# Shaping a minibinder for UPF0250 protein Hneap_1265

Our target is UPF0250 protein Hneap_1265, from Chromatiales: MDEFLTDKELEIQKHNEEVKAEEAALERETLLEFPCQFPIKIMGPATDDFEAQIRALVTAQLGELPASVWKIRPSAKGNFVGMTLTFTATSKAQIDALYRAITAHPDVKMCL

Our starting binder, the first baseline, is: SKIMVELKRKQGEVLEKVKEKVKKGEMTEKVDKELKREFVKVSRYYLSKLRKEYGPDERVEMMIKSMKWLEKVLEKEPFEELAGLLQ

Folding the sequences together gives this model.
């Protein structure tokens, strides 16, 4: 399950990307520049306990944040909740640590 | 990165189709499957490119893991259940 495209499809796309990369060889696009506004989407069960636990994990990593950093949405049937955090990220290590903390929670189903 | 922007754009195009089909009452089982397949194909394509560009990267690997879970849920649930959360 580690392959998202077949080997053939990846080979074809690799060739297409090589042509595009040669045309853009002037400057390579860089990784994230810090500080930046960084969105993380978290999905899990639609319970008050889940939301509270995710907020606590984020507070432990980043400190207290204004409520406005969060957008909370239920799924269409209400079985899942989506929590979007948009925060000022200061390093890749900070983002990675946050991802590790969030995804360690047993009820987190997606973290994007 | 430009790959991340394209991923979000292409995913968004499929999600808008889901929204429109739901609004018009046109989400048959066939249409639901076709839109799910399109979303998964787009997502796998761009996530594969991100993995290649960044190499070992915790965020990219978590996005791939998340997509694998999403694929399993989409086998059991109508696309509408999750589409709003994915935007």
């Amino acid at each position: 399950m580690d392959e998202f495209l077949t080997d053939k499809e990846l080979e074809i796309q690799k060739h297409n990307e090589e042509v595009k990369a040669e045309e853009a060889a002037l400057e390579r696009e860089t990784l994230l520049e810090f500080p930046c506004q960084f969105p993380i989407k978290i999905m899990g069960p639609a319970t008050d306990d889940f939301e509270a636990q995710i907020r606590a994990l984020v507070t432990a990593q980043l400190g207290e944040l204004p409520a406005s950093v969060w957008k909370i949405r239920p799924s269409a049937k209400g079985n899942f909740v989506g929590m979007t955090l948009t925060f000022t990220a200061t390093s890749k290590a900070q983002i990675d640590a946050l991802y590790r903390a969030i995804t360690a929670h047993p009820d987190v189903k997606m973290c994007l | 990165s430009k790959i991340m922007v394209e991923l979000k754009r292409k995913q968004g195009e499929v999600l808008e189709k889901v929204k429109e089909k739901v609004k018009k009452g046109e989400m048959t089982e066939k249409v639901d499957k076709e839109l799910k397949r399109e979303f998964v194909k787009v997502s796998r394509y761009y996530l594969s490119k991100l993995r290649k560009e960044y190499g070992p990267d915790e965020r990219v690997e978590m996005m791939i893991k998340s997509m694998k879970w999403l694929e399993k849920v989409l086998e059991k649930e109508p696309f509408e259940e999750l589409a709003g959360l994915l935007q």

However plausible they seem, all structures and binding effects here are predictions, not measurements.

## S66I and L86I

We begin with two binder positions. S66, in helix 3, rests against target M110 and L112 and hydrogen-bonds to the backbone of C111, while binder L86, in helix 4, touches target M43. Computationally, the candidate carrying S66I and L86I binds far less favorably than the baseline. It has no reliable bound structure, but isoleucine plausibly crowds the serine's site and cannot replace its hydroxyl.

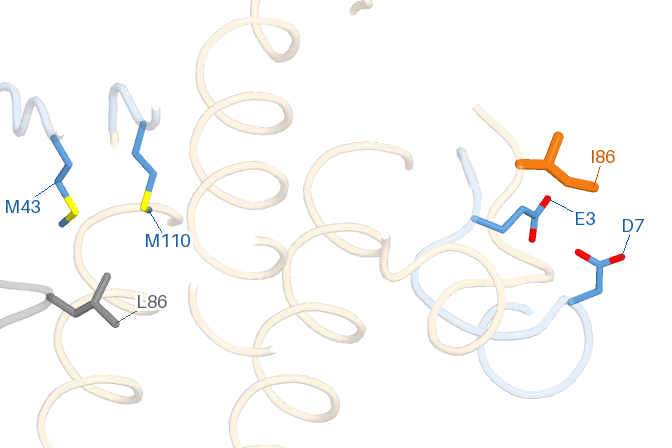
L86I is overlaid on the baseline pose near target M43 and M110, with the old side chain gray, the new one orange and target residues blue. Throughout, dashed lines are the polar contacts of just the one model drawn; only those that persist from model to model count as bonds in the text.

## Y45Q and E81Q

Y45, in helix 2, has no lasting target contact. E81, in helix 4, hydrogen-bonds to target S75, N79 and the backbone of A76 and K77, and leans on F80. Assessed with Y45Q and E81Q, the binder is predicted to underperform the baseline. Q81 keeps only the backbone bond to target A76 and packing against K77. The lost hydrogen bonds probably matter, although Y45Q may contribute.

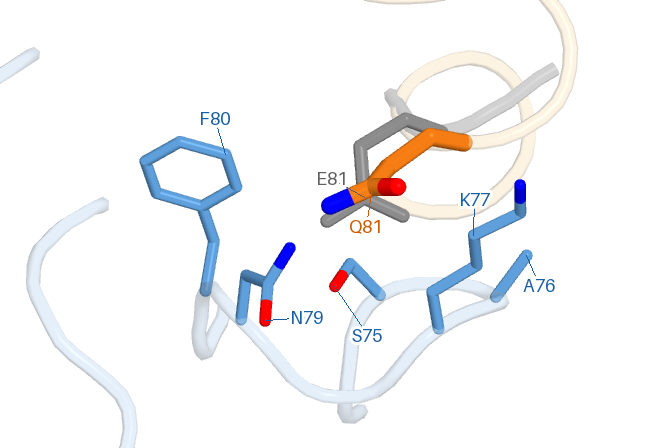
E81Q appears beside target S75, K77 and N79, with the baseline overlaid on the new pose.

## E81M

Now we change only E81, the hydrogen-bonding partner of the target's S75 to N79 loop. When E81M is modeled, the complex is destabilized. The binder's placement is uncertain, but methionine presumably cannot stand in for a carboxylate that accepts hydrogen bonds.

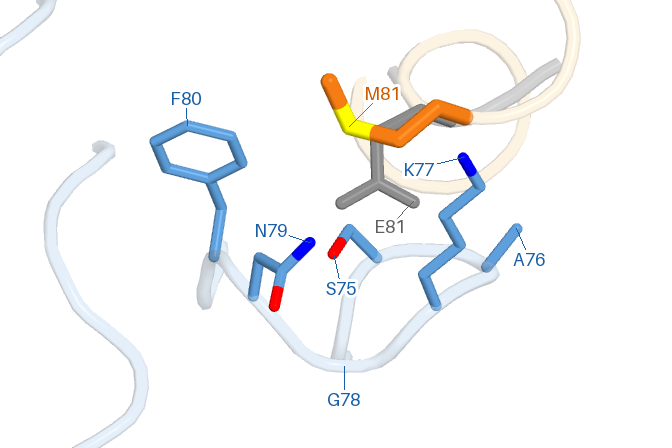
E81M is superimposed on the baseline pose near target S75, N79 and F80.

## L82R

Next door in helix 4, L82 lies against target F80. Applied to the baseline, L82R is predicted to strongly disfavor binding. No trustworthy arrangement emerges; a long, charged side chain probably fits poorly on this hydrophobic patch.

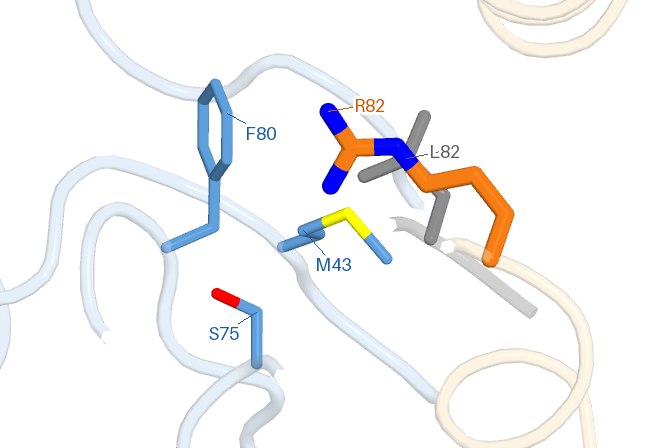
L82R is shown with target M43, S75 and F80.

## E81V

We return to E81 and its hydrogen bonds with the target loop. Once E81V is in the sequence, affinity is expected to be lower. The binder shifts, V81 touches only target K77, and binder L85 loses target F80 and G82. Valine seems too short and nonpolar to hold the loop.

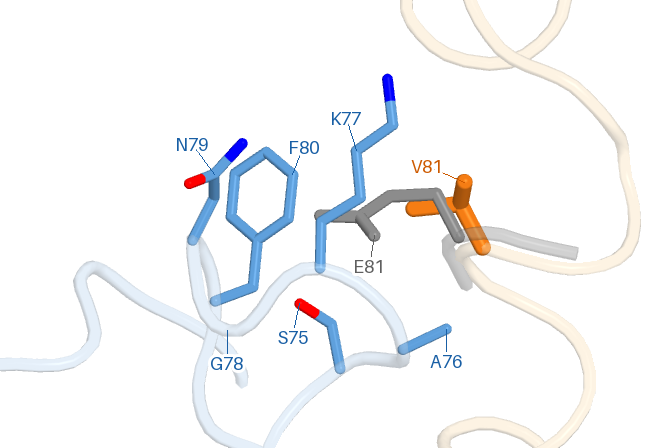
E81V is shown alongside target S75 through F80.

## E81Q and L85F

Here we pair that loop-binding glutamate with L85, which nestles among target M43, R73, P74, S75, F80 and G82. Predicted affinity after E81Q and L85F stands below that of the baseline. The new contacts are unresolved. Glutamine may again weaken the hydrogen bonding, so we cannot judge phenylalanine separately.

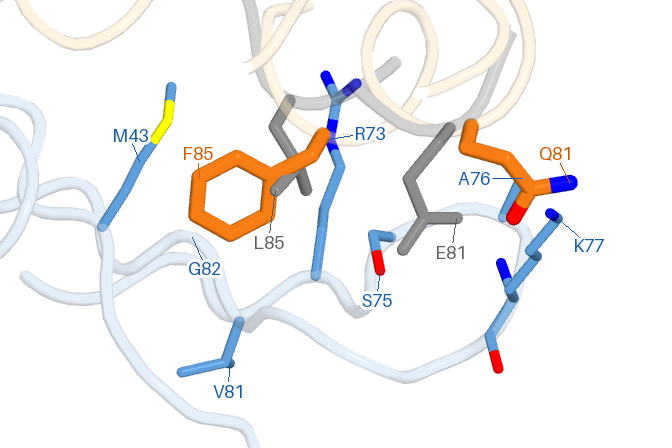
L85F and E81Q are overlaid on the baseline pose near target M43, R73, S75 and K77.

## W69K

In helix 3, W69 lies against target F80, K109 and M110. Computationally, the binder carrying W69K binds far more favorably, and it becomes our baseline.

Of those partners, K69 keeps only K109, and the binder repositions. Its Y54 now reaches target R28 and its S66 packs against target C111, while some contacts disappear, including the salt bridge from binder E77 to target K77. Perhaps the bulky tryptophan prevents a better overall fit, despite touching more of the target itself.

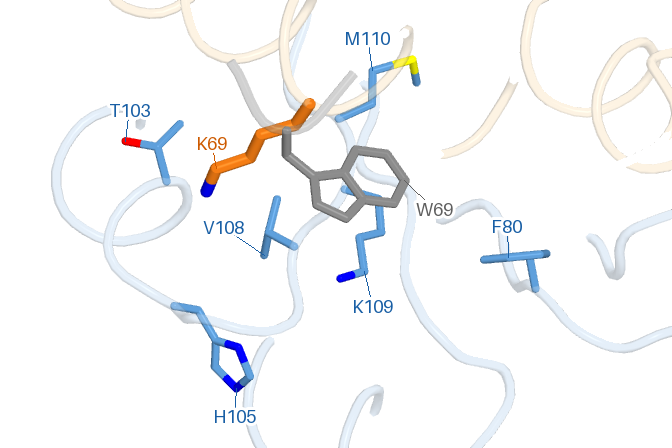
W69K is shown with target F80, K109 and M110.

## Y54S

Y54, in helix 2, now touches target R28 and L31, and its backbone hydrogen-bonds to R28. Assessed with Y54S, the binder is predicted to perform like the baseline, so we keep tyrosine. Serine makes no persistent target contact, which suggests this patch contributes little.

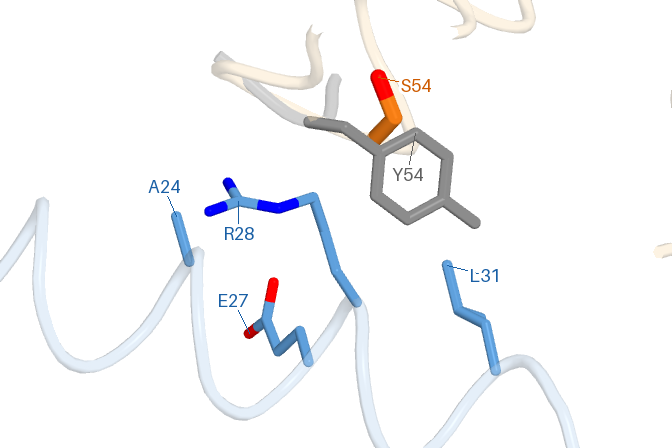
Y54S appears near target R28 and L31.

## M62L and L82V

M62, in helix 3, rests on target Y99 and T103, while binder L82 now meets target M43 and F80. When M62L and L82V are modeled, the complex is stabilized, and we carry both forward.

L62 adds target R100 to its partners, V82 keeps the same neighbors, and binder V73 gains target M43. More compact hydrophobic side chains may let the surfaces settle together, but we cannot credit either mutation alone.

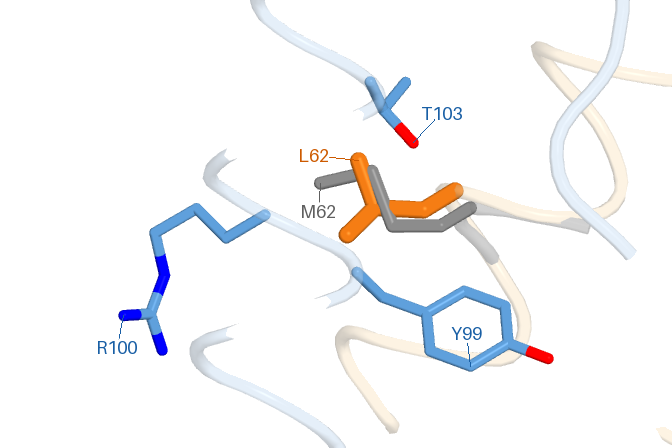
M62L is shown with target Y99, R100 and T103.

## S66L and E81T

S66 sits against target M110 and C111, bonding to the latter's backbone, and binder E81 still holds the target loop. Applied to the baseline, S66L and E81T strongly disfavor predicted binding. We get no dependable structure. Leucine lacks a hydroxyl and threonine lacks glutamate's reach, so both polar anchors may suffer.

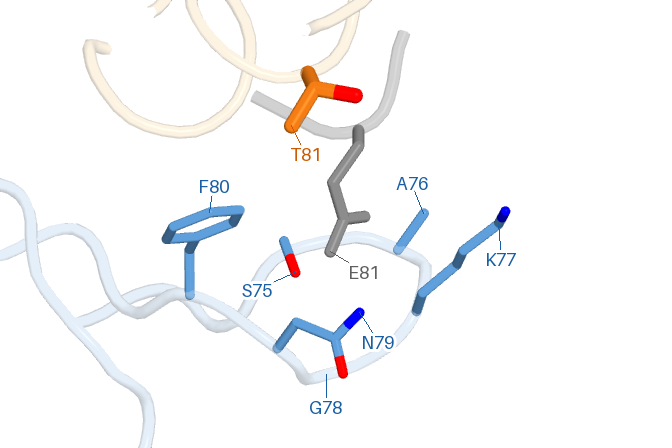
E81T appears beside target S75, K77 and N79.

## D57K and V73I

D57, in the loop before helix 3, forms a salt bridge with target K92. Binder V73, within that helix, touches target M43, F80 and K109. Once D57K and V73I are in the sequence, expected affinity is much lower. The bound geometry is unclear. Repulsion from target K92 is a reasonable guess, though isoleucine's extra bulk could also matter.

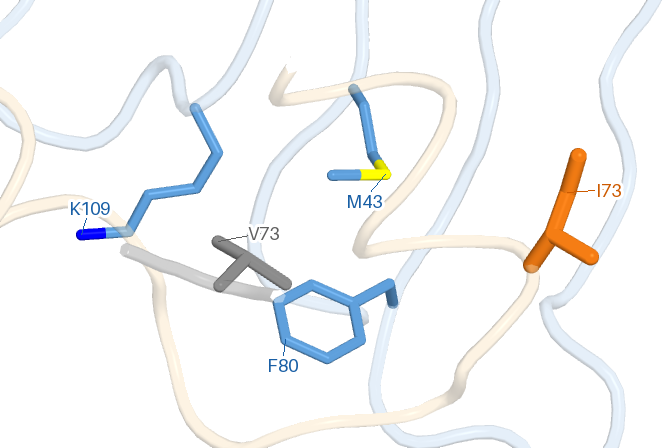
V73I is superimposed on the baseline pose among target M43, F80 and K109.

## E77S

E77, in the loop before helix 4, rests against target F80. Computed affinity after E77S stands about level with that of the baseline, which we retain. Serine only grazes that ring, and binder E81 loses a hydrogen bond to the backbone of target A76. Apparently neither loss costs much.

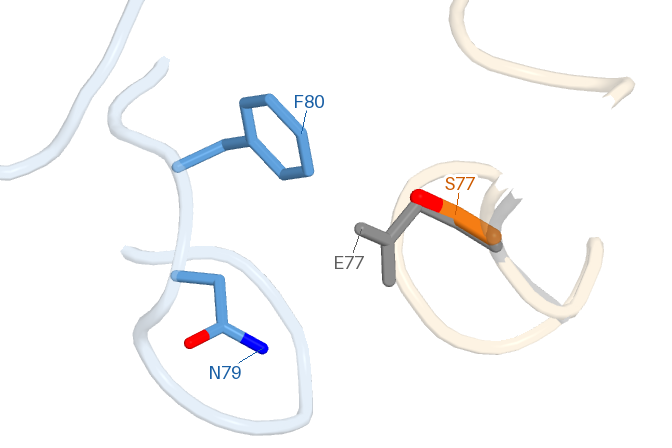
E77S is shown with target N79 and F80.

## E77V

What about valine in place of the same glutamate beside target F80? Computationally, the E77V candidate binds comparably to the baseline, and we leave it aside. Valine preserves the packing, while binder E81 again loses a bond to target A76. The charge at binder position 77 seems dispensable.

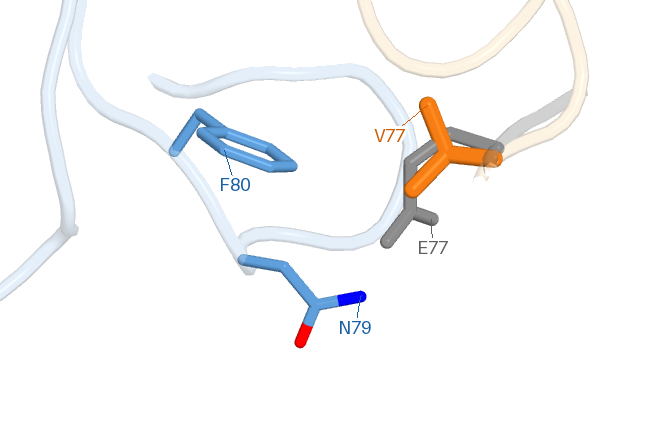
E77V is shown with target N79 and F80.

## D57E

Now we change D57 alone, keeping the negative charge that pairs with target K92. Assessed with D57E, the binder is predicted to fall far short of the baseline. With no reliable placement, contacts cannot explain this. Possibly the salt bridge, or the binder's own loop shape, depends on aspartate's shorter length.

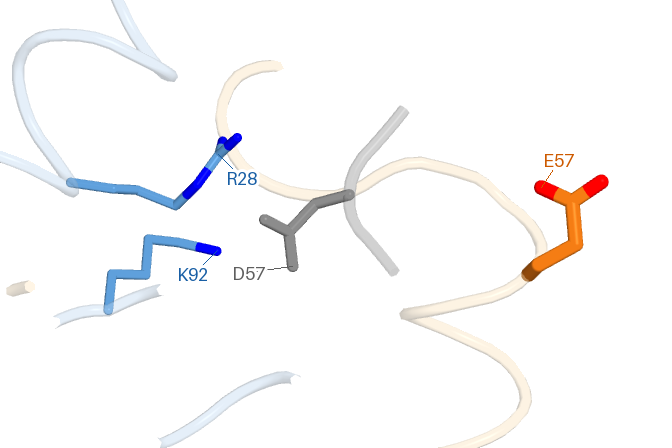
D57E is overlaid on the baseline pose near target R28 and K92.

## E58K

At the start of helix 3, E58 packs against target R100 and forms a salt bridge with it. When E58K is modeled, the complex is destabilized. Lysine touches target D96 but sits close to the positive R100, so we have probably traded attraction for repulsion.

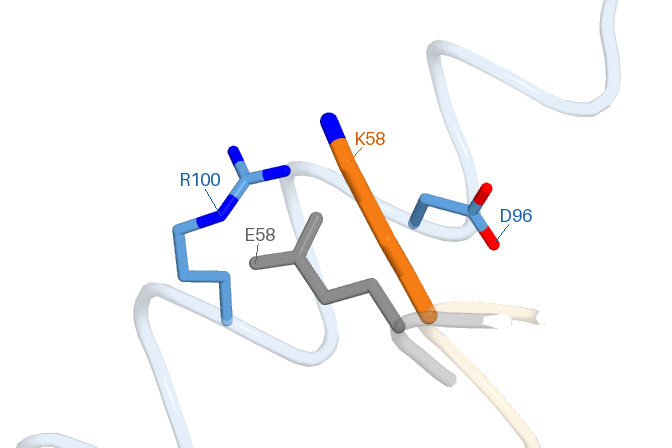
E58K appears with target D96 and R100.

## P78Y and G84Q

The binder's loop residue P78 brushes target K77, and G84, in helix 4, hydrogen-bonds through its backbone to target R73. Applied to the baseline, P78Y and G84Q are roughly neutral for predicted binding, and neither is kept. Tyrosine makes the same glancing contact; glutamine retains the bond and adds one to the backbone of target P74. That gain may merely replace a bond to water.

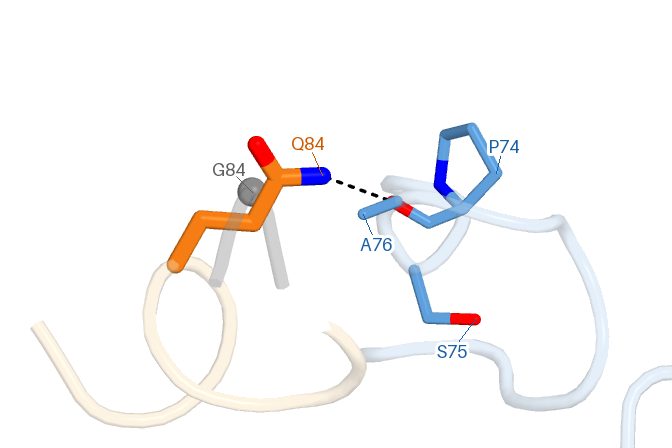
G84Q is shown beside target P74, S75 and A76.

## K69E and L86I

K69 lies against target K109, and binder L86 now touches target M110. Once K69E and L86I are in the sequence, expected affinity is essentially unchanged, so the baseline stays. Both contacts persist. Tolerance of the reversed charge suggests that W69K helps by removing tryptophan more than by adding a positive charge. Tolerance of L86I also points toward S66I as the first candidate's problem, although the baseline differs.

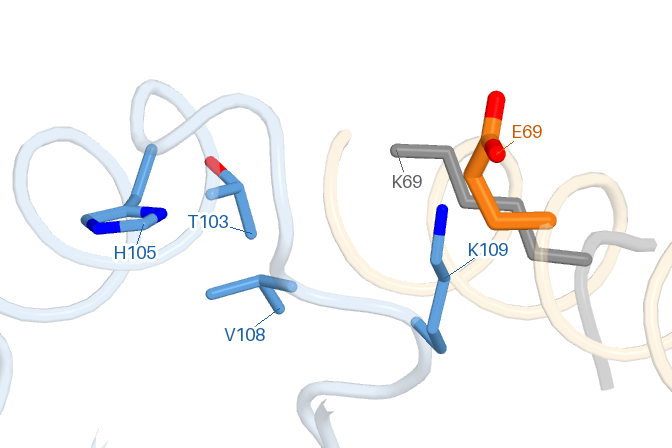
K69E appears with target T103, H105, V108 and K109.

## M62L, W69K and L82V together

Our best design carries these three mutations and is predicted to bind far better than the start: SKIMVELKRKQGEVLEKVKEKVKKGEMTEKVDKELKREFVKVSRYYLSKLRKEYGPDERVELMIKSMKKLEKVLEKEPFEEVAGLLQ

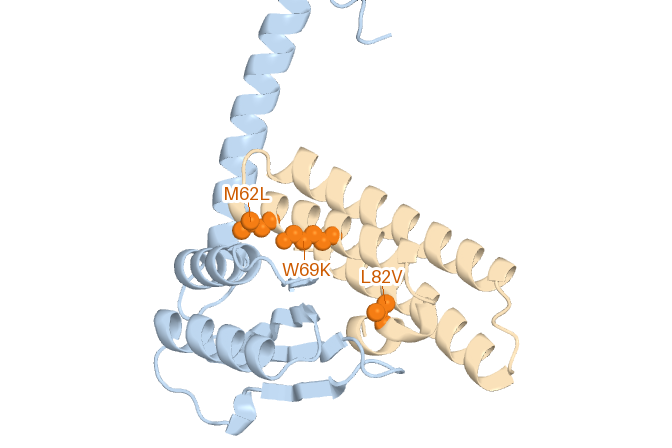
The whole complex shows the target in pale blue and the binder in pale orange, with M62L, W69K and L82V as orange spheres.

So what does this target want? The predictions favor hydrophobic packing from helices 3 and 4, held by specific polar contacts. Binder V73, V82 and L85 cover target M43 and F80, while binder L62 meets target Y99, R100 and T103. Binder M63 and L70, never varied here, rest on target L112 and M110 respectively.

For the polar contacts, the predictions favor glutamate at binder position 81 for the target's S75 to N79 loop, aspartate at 57 for target K92, and glutamate at 58 for target R100. A small serine at 66 appears to suit the backbone of target C111, though that evidence comes only from paired mutations. Binder positions 54, 77, 78 and 84 look more forgiving.

The predictions argue against tryptophan at binder position 69, where a flexible side chain of either charge serves, and against arginine at 82, lysine at 58, or giving up the carboxylate at 81. They also favor leaving D57 as it is, since even glutamate makes a poor substitute.